# Fitting a minibinder to the terminal helices of profilin

How does a small protein grip a surface that is partly oily and partly polar? On the actin-binding protein profilin, the site in question lies where the N-terminal and C-terminal helices run side by side. Aromatic and aliphatic side chains sit there among hydroxyls, amides and carboxylates, so a binder has to cover the first group without stranding the second.

Target sequence: MSWDSYIDNLVAQTKDASGTAHSDRACIIGLDGGAPWTTAGHANALKLQGTEGANIAKCFKSKDFSAFMAGGVHAEGLKYQFLREEDAKLVLAKKKGEGAITLQASKTAIVIAHCPEGGQQGNTNKGVSVIAEYLESLGM

Starting minibinder, 68 residues: QELRPMTRAEAEAELERMRAEAAAAGDRDKEFLAMEFNFQFFLYARNGGRMTPRQNRRARELIRLARQ

Predicted complex (target, then binder):
């Protein structure tokens, strides 16, 4: 067993009243160093490249998001424009034509999900939060 | 065909059983199954005691997998 089933759970939790999911890709990485918990083999895997995971983890672990403010949030080889951070746990970013990305930390992990262009990032945020808050409830 | 939603009492009893079996065997796969089962009921508590058909199906599948 692996963490990959949580990608499925996240996507399901983004569904609106019509049944439309508002996340098409997600992953979970470790807060210490950004090592993948979920695999790239899942059909809905969000696939971080190069140093992206480590860079994301560094910001959340230090609770210093200035790199995101200055250089954006890099995921899947794309640069998302930073929108805001909340409570040192939540980061929102967007890229015109690509959609949005939501990142939320627990004690030991960062849950990351993409909202397609035209989707409702609020629904994406809900899916991310239920996974991250569950991990938090376990002390993770 | 949709199975009836589990009651809270049934879910709590099943979670205790899954955890006890995982601990007794030292079985990490069973630990992961119990963890995801507990997640389905974490959602239940947050959603005012309502479980979707998908959540119920997944919860019952996790029990089935844990018994193998």
């Amino acid at each position: 067993m692996s963490w990959d089933s949580y990608i499925d759970n996240l996507v399901a939790q983004t569904k609106d009243a019509s049944g439309t999911a508002h996340s098409d890709r997600a992953c979970i990485i470790g807060l210490d160093g950004g090592a993948p918990w979920t695999t790239a083999g899942h059909a809905n895997a969000l696939k971080l490249q190069g140093t992206e995971g480590a860079n994301i983890a560094k910001c959340f672990k230090s609770k210093d998001f200035s790199a995101f403010m200055a250089g954006g949030v890099h995921a899947e080889g794309l640069k998302y424009q930073f929108l805001r951070e909340e409570d040192a746990k939540l980061v929102l970013a967007k890229k015109k034509g690509e959609g949005a990305i939501t990142l939320q930390a627990s004690k030991t992990a960062i849950v990351i999900a993409h909202c397609p262009e035209g989707g409702q990032q609020g629904n994406t945020n809900k899916g991310v939060s239920v996974i991250a808050e569950y991990l938090e409830s376990l002390g993770m | 065909q949709e199975l009836r939603p589990m009651t809270r009492a049934e879910a709590e009893a099943e979670l205790e059983r899954m955890r006890a079996e995982a601990a007794a065997a030292g079985d990490r796969d069973k630990e992961f199954l119990a963890m995801e089962f507990n997640f389905q009921f974490f959602l239940y508590a947050r959603n005012g005691g309502r479980m979707t058909p998908r959540q119920n199906r997944r919860a019952r599948e996790l029990i089935r997998l844990a018994r193998q």

All structures and binding effects here were computed, and none was measured.

In the starting model, the binder's second helix lay across the site. Its F39 sat among profilin's Y6, N9, V130, I131 and Y134, its E36 hydrogen-bonded to profilin's S5 and N9, and its R46 paired with profilin's E133. Each round mutated the best binder so far, called the template, and was compared with it.

## Round 1: D29S+F32L+F39I+L43I

Looking at D29S+F32L+F39I+L43I, the predicted binding verdict was strongly unfavorable. No reliable pose emerged. In the template, D29 and F32 had covered profilin's N-terminus, F39 had lain between the target helices, and L43 had rested on profilin's Q13 and V130. Removing both aromatic rings may have left too little surface to hold on with.

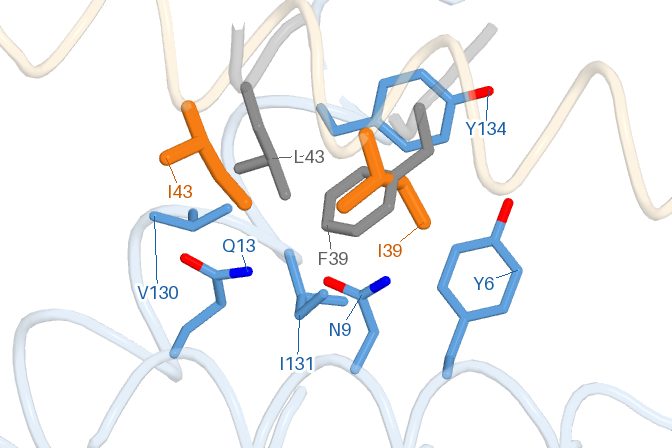
F39I and L43I near profilin's Y6, V130 and Y134, with old side chains in gray, new ones in orange and target residues in blue. These views use one predicted model apiece and draw its polar contacts as dashes; the discussion ignores those that don't recur across predictions.

## Round 2: F32E+L33R

Bearing F32E+L33R, the binder was predicted to bind far less strongly, and could not be placed with confidence. F32 had leaned against profilin's M1, S2 and W3, and L33 against M1. Charged groups give up water reluctantly, which probably made them poor covers for a methionine and a tryptophan.

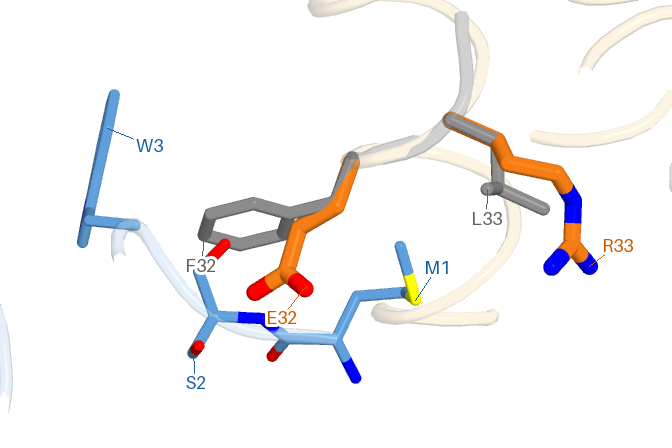
F32E and L33R, laid onto the template's pose, beside profilin's M1, S2 and W3.

## Round 3: R46E+R54Y+Q55E+R58Y

Honestly, R46E+R54Y+Q55E+R58Y looked like a big step backward in the prediction. Without a trustworthy pose, the cause is uncertain, but R46E would have turned the salt bridge with profilin's E133 into a meeting of like charges. On the third helix, R54 had hydrogen-bonded to the target's N9, while Q55 and R58 had only grazed the surface.

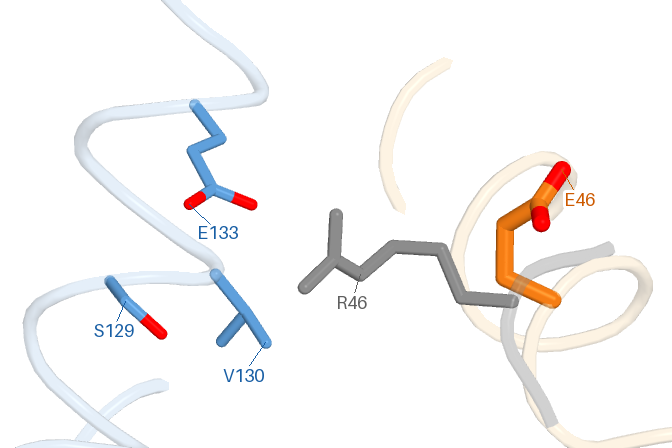
R46E, laid onto the template's pose, near profilin's S129, V130 and E133.

## Round 4: D29P+M35L+F42Y+Q55V

For the D29P+M35L+F42Y+Q55V variant, the computed strength of binding shrank sharply. Proline gave up D29's hydrogen bond to the backbone of profilin's M1. L35 still reached the target's W3 but lacked methionine's packing on Y134 and L138, perhaps because it is shorter and branched. Y42 found a hydrogen bond to the backbone of profilin's V130, but V55 lost touch, and the binder's E36 and N38 each dropped a hydrogen bond.

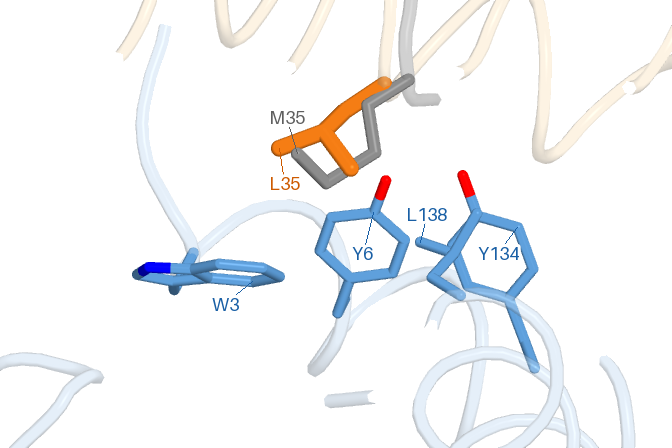
M35L among profilin's W3, Y6, Y134 and L138.

## Round 5: F32M+R54F

Next came F32M+R54F. The predicted outcome was a gain of affinity, and this became the template. M32 stayed against profilin's M1 and W3, though it left S2. F54 traded arginine's hydrogen bond to the target's N9 for packing across D8, N9 and A12. A flat ring may suit that stretch of helix, but the credit cannot be divided between the two mutations.

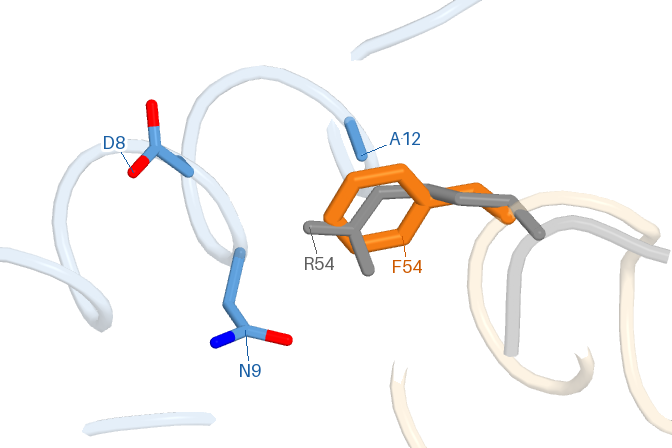
R54F beside profilin's D8, N9 and A12.

## Round 6: D29M+N38Y+F39I+L65E

With D29M+N38Y+F39I+L65E, the modelled verdict was heavily unfavorable, and no dependable pose was found. As in round 1, isoleucine replaced the central ring, and it may be too compact to span both target helices. The binder also gave up the side chains that had hydrogen-bonded to profilin's M1 and Y134, namely D29 and N38. L65 had made no lasting contact.

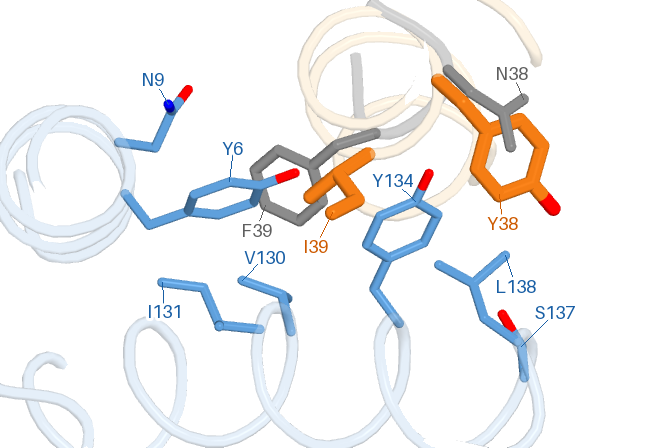
F39I and N38Y, laid onto the template's pose, near profilin's Y6, Y134 and L138.

## Round 7: D29V+E36R+L43S+L65F

Carrying D29V+E36R+L43S+L65F, the binder was expected to hold profilin much more weakly. Its placement was uncertain. E36 had accepted hydrogen bonds from the target's S5 and N9, a job that arginine, a donor, cannot take over. Valine could not reproduce D29's polar contact either, and serine offered little to cover profilin's V130.

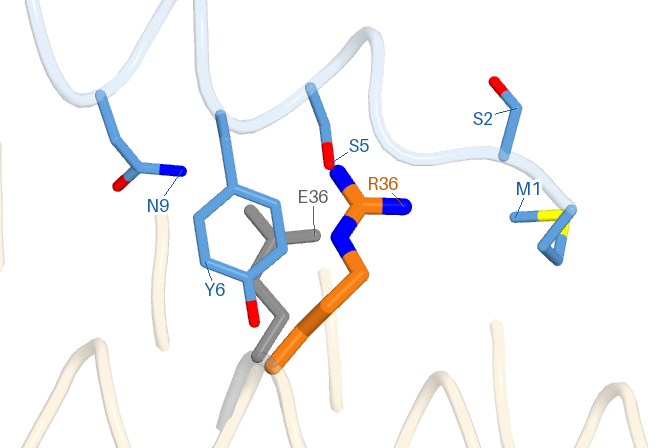
E36R, laid onto the template's pose, near profilin's S5, Y6 and N9.

## Round 8: M35I+Q55R

The M35I+Q55R mutant looked like a major setback in the model. I35 kept the backbone hydrogen bond to profilin's Y134 but lost methionine's packing on W3, Y134 and L138. The binder's N38 and F42 shed contacts too. Since position 55 had scarcely met the target, the likelier cause was a branched side chain lacking methionine's reach.

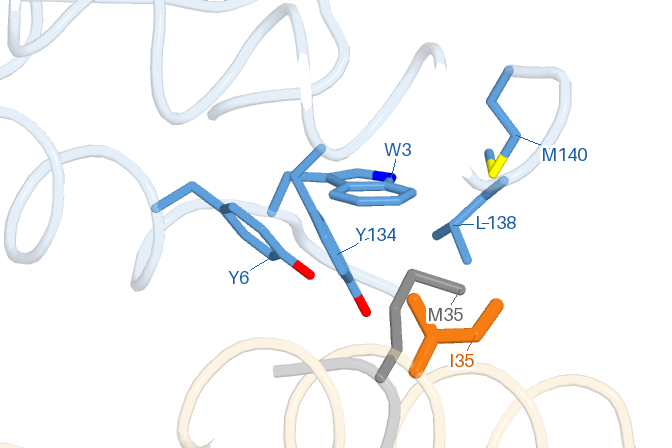
M35I among profilin's W3, Y134, L138 and M140.

## Round 9: L33I+N38G+F41Y+F42Y

For L33I+N38G+F41Y+F42Y, the predicted strength of binding grew, and all four mutations were carried forward. I33 still lay against profilin's M1, and Y42 stayed on Y134 while leaving E133. Y41 made no lasting contact, and G38 surrendered asparagine's hydrogen bond to the target's Y134. Elsewhere, the binder's M32 picked up profilin's S2 and its L65 picked up M1. Removing the side chain at 38 may have let the binder settle differently, though no variant isolated that effect.

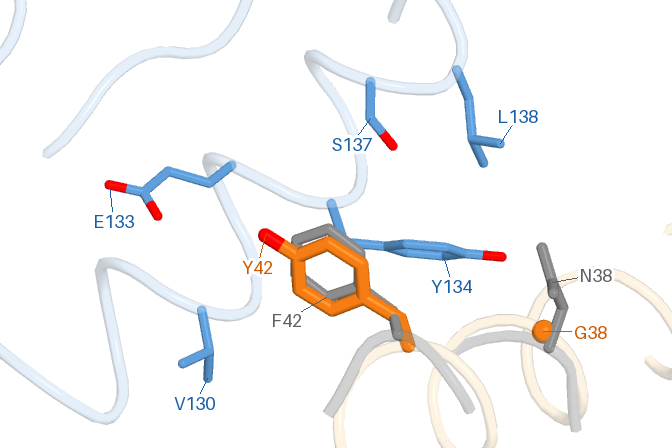
F42Y and N38G near profilin's E133, Y134 and L138.

## Round 10: M18I+D29E

M18I+D29E followed. The predicted outcome was essentially no change in affinity, so the template stayed. Position 18, on the first helix, remained out of contact. The longer E29 lost aspartate's hydrogen bond and only brushed profilin's M1, and the binder's L65 came off M1 too. Those contacts were apparently dispensable here.

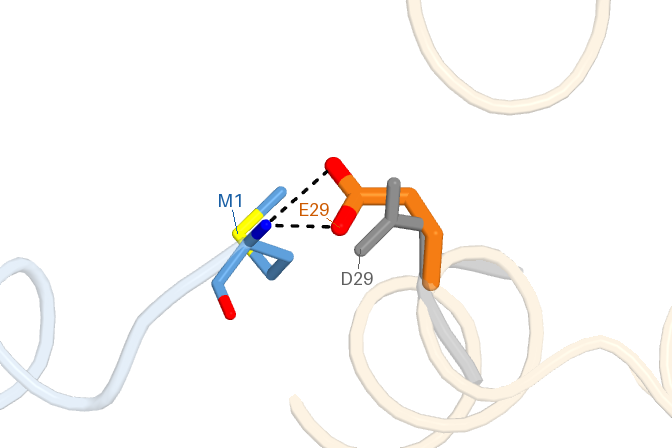
D29E beside profilin's M1.

## Round 11: A11L+A25S

Looking at A11L+A25S, the computed verdict was favorable, and this variant became the template. Both positions lie on the binder's first helix, and neither held a steady contact with profilin before or after. An effect on the binder's own fold is possible, but the contacts do not explain the result.

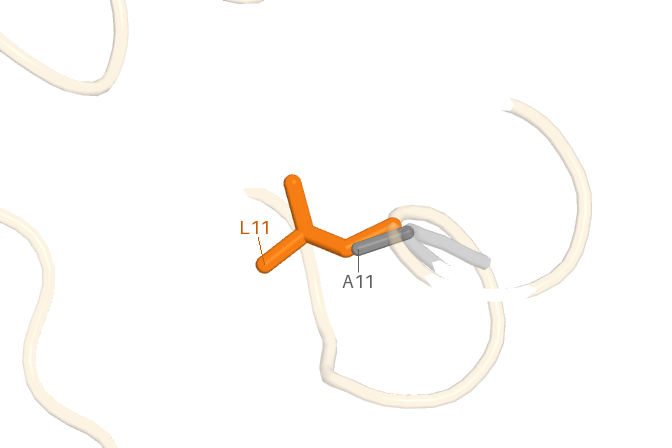
A11L, with no target residue close enough to be drawn.

## Round 12: M32G+Y42K+L43N+R58N

Bearing M32G+Y42K+L43N+R58N, the binder was predicted to bind far more weakly. No convincing pose remained. M32 had covered profilin's M1, S2 and W3, Y42 had lain on Y134, and L43 on Q13 and V130, while R58 had been marginal. Glycine and polar replacements probably stripped away packing at both ends of the interface.

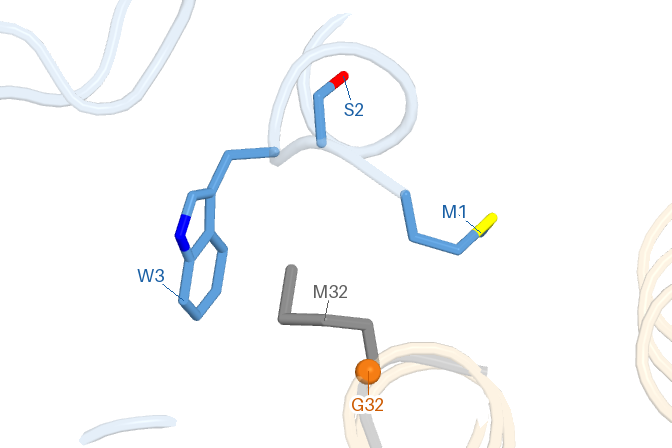
M32G, laid onto the template's pose, beside profilin's M1, S2 and W3.

## Round 13: M32L+F39L+R46L+R58L

Frankly, M32L+F39L+R46L+R58L looked like a long step backward in the calculation. L32 lost profilin's S2, and L39 kept most of phenylalanine's neighbors but no longer reached V130. L46 packed on that valine instead, at the cost of the salt bridge to E133, and L58 only skimmed N9. The binder's D29 also let go of the target's M1. Being hydrophobic was evidently not enough to replace the original shapes and charge.

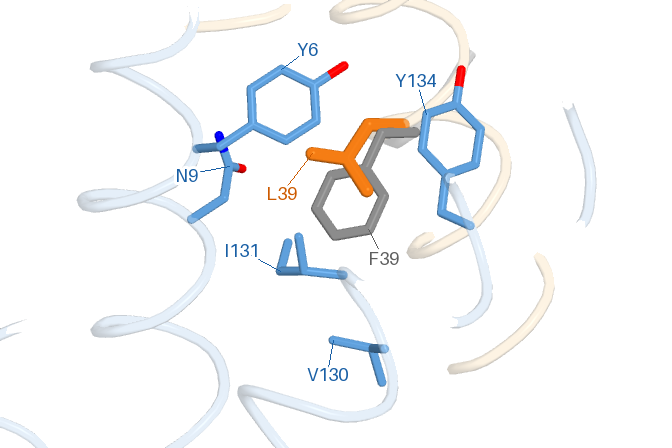
F39L among profilin's Y6, N9, V130, I131 and Y134.

## Round 14: G38A+L62K

For the G38A+L62K variant, the modelled strength of binding shrank. A38, like glycine, made only glancing contact with profilin's Y134, and K62 lost leucine's faint touch on M1. The binder's M35 actually gained packing on that tyrosine. The contacts leave the drop largely unexplained, although a methyl group at 38 or a charge at 62 may have disturbed the fit.

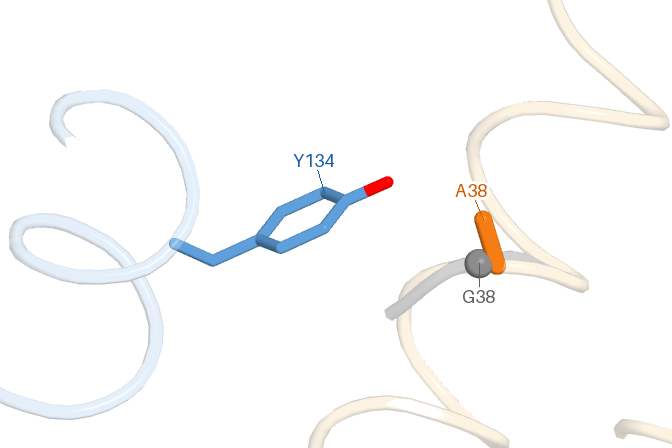
G38A beside profilin's Y134.

## Round 15: I33Q+E36D+R46S+L62N

Then came I33Q+E36D+R46S+L62N. The predicted outcome was a large loss of affinity. Aspartate kept the charge at 36 but, being a methylene shorter, hydrogen-bonded to profilin's Y6 and missed S5 and N9. Q33 hardly met the target's M1, S46 abandoned the salt bridge, and N62 made no lasting contact. Length as well as charge seemed to matter at 36.

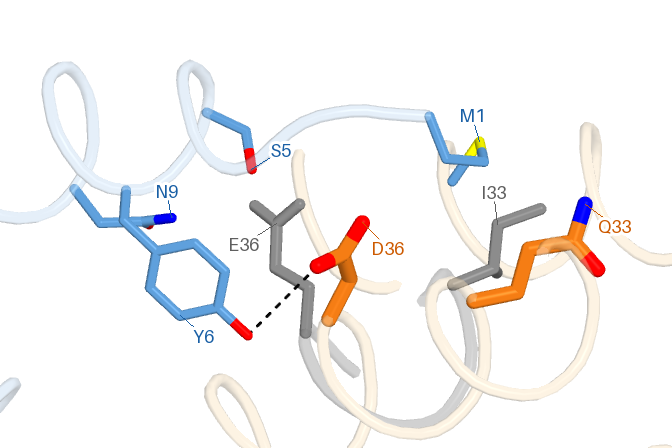
E36D and I33Q near profilin's M1, S5, Y6 and N9.

## Round 16: Q40L+L43Y

With Q40L+L43Y, the predicted verdict was strongly unfavorable, and the binder had no reliable pose. Leucine could not supply Q40's hydrogen bond to profilin's N9. Tyrosine may also have been too bulky for the spot L43 had filled against the target's Q13 and V130. Either change could have been responsible.

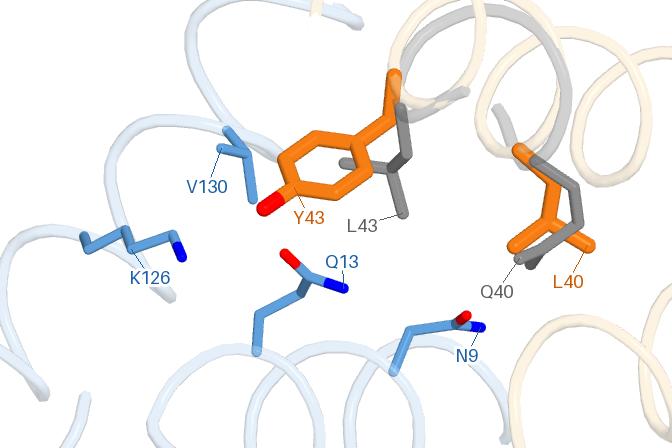
L43Y and Q40L, laid onto the template's pose, near profilin's N9, Q13 and V130.

## Round 17: I33M+E36K+L43I+L65I

Carrying I33M+E36K+L43I+L65I, the binder was expected to grip much less strongly. M33 and I43 preserved their predecessors' packing, while I65 loosened on profilin's M1, as did the binder's D29. The clearest change was K36, which made none of glutamate's hydrogen bonds and merely brushed the target's M1, S2, S5 and Y6. That again suggested a need for an acceptor there.

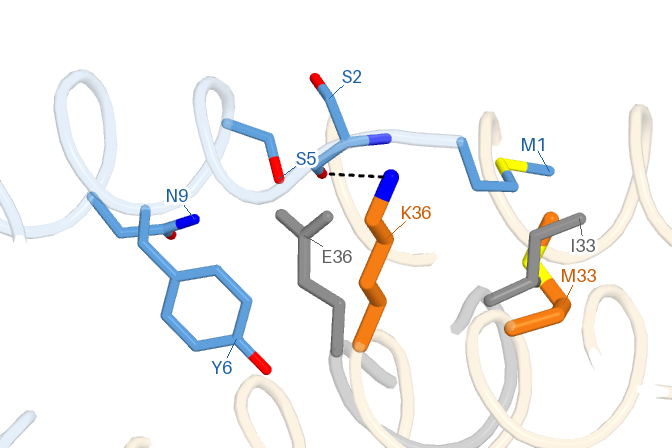
E36K and I33M near profilin's M1, S5, Y6 and N9.

## Round 18: E36S+R46N

The E36S+R46N mutant looked like a step backward in the model. S36 was apparently too short to bond with profilin's S5 and N9, and N46 lost the pairing with E133. The binder kept a pose and its M35 gained packing on the target's Y134, but that seemingly did not make up for the missing polar anchors.

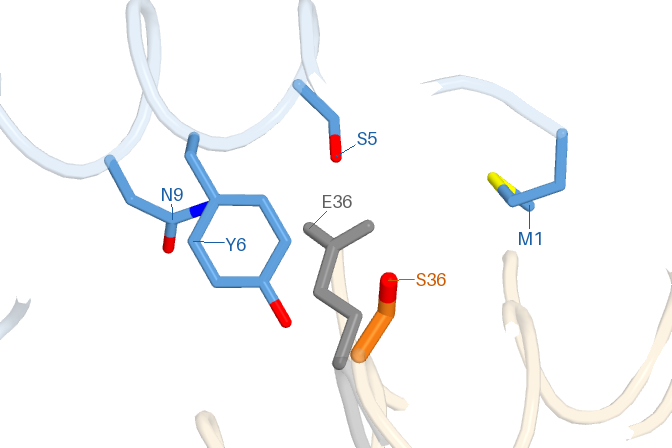
E36S near profilin's M1, S5, Y6 and N9.

## Round 19: I33L+M35A+Q55D+L65W

For I33L+M35A+Q55D+L65W, the computed strength of binding fell steeply. Alanine made backbone hydrogen bonds but could not replace M35's packing on profilin's W3, L138 and M140. L33 only grazed the target's M1, W65 still lay against it, and D55 remained peripheral. The binder's E36 also lost its bond to profilin's N9. Emptying the space at 35 was the most plausible cause.

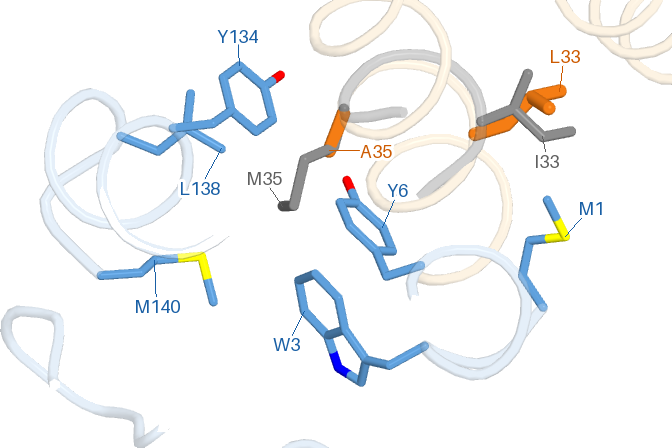
M35A and I33L near profilin's M1, W3, L138 and M140.

## What profilin asks of a binder

The best design was the round 11 template, carrying A11L+A25S+F32M+L33I+N38G+F41Y+F42Y+R54F. It had a confidently modelled interface and was predicted to bind far better than the start.

Final sequence: QELRPMTRAELEAELERMRAEAAASGDRDKEMIAMEFGFQYYLYARNGGRMTPFQNRRARELIRLARQ

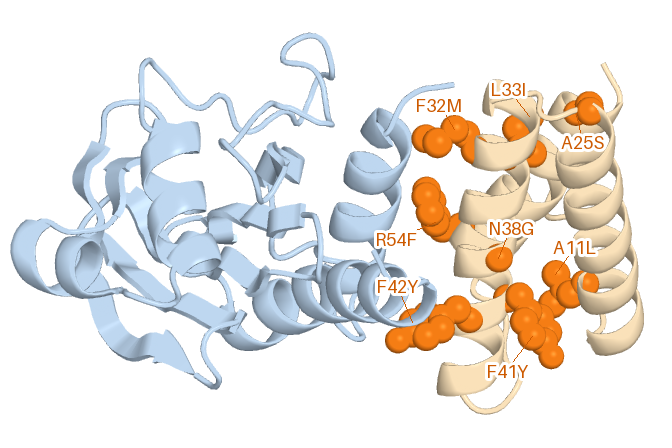
The final complex, with profilin in pale blue, the binder in pale orange and side chains that differ from the start as orange spheres.

The predictions favor a hydrophobic core on the binder's second helix: phenylalanine at 39 between the target helices, a long, flexible methionine at 35 reaching profilin's W3, L138 and M140, and leucine at 43 on Q13 and V130. Around it, they favor nonpolar side chains at 32, 33 and 65 over the target's N-terminus, and rings at 42 and 54 against profilin's Y134 and its D8, N9 and A12, respectively. Glycine at 38 was compatible with better predicted binding.

For polar partners, the models favor glutamate at 36 for profilin's S5 and N9, glutamine at 40 for N9, and arginine at 46 for E133. Aspartate at 29 reached the target's N-terminus, but glutamate was tolerated.

The predictions argue against branching or truncating 35, removing the ring at 39, shortening 36 or reversing its charge, dropping the arginine at 46, and placing charges at 32 and 33. Because every round combined mutations, each of these preferences remains an inference.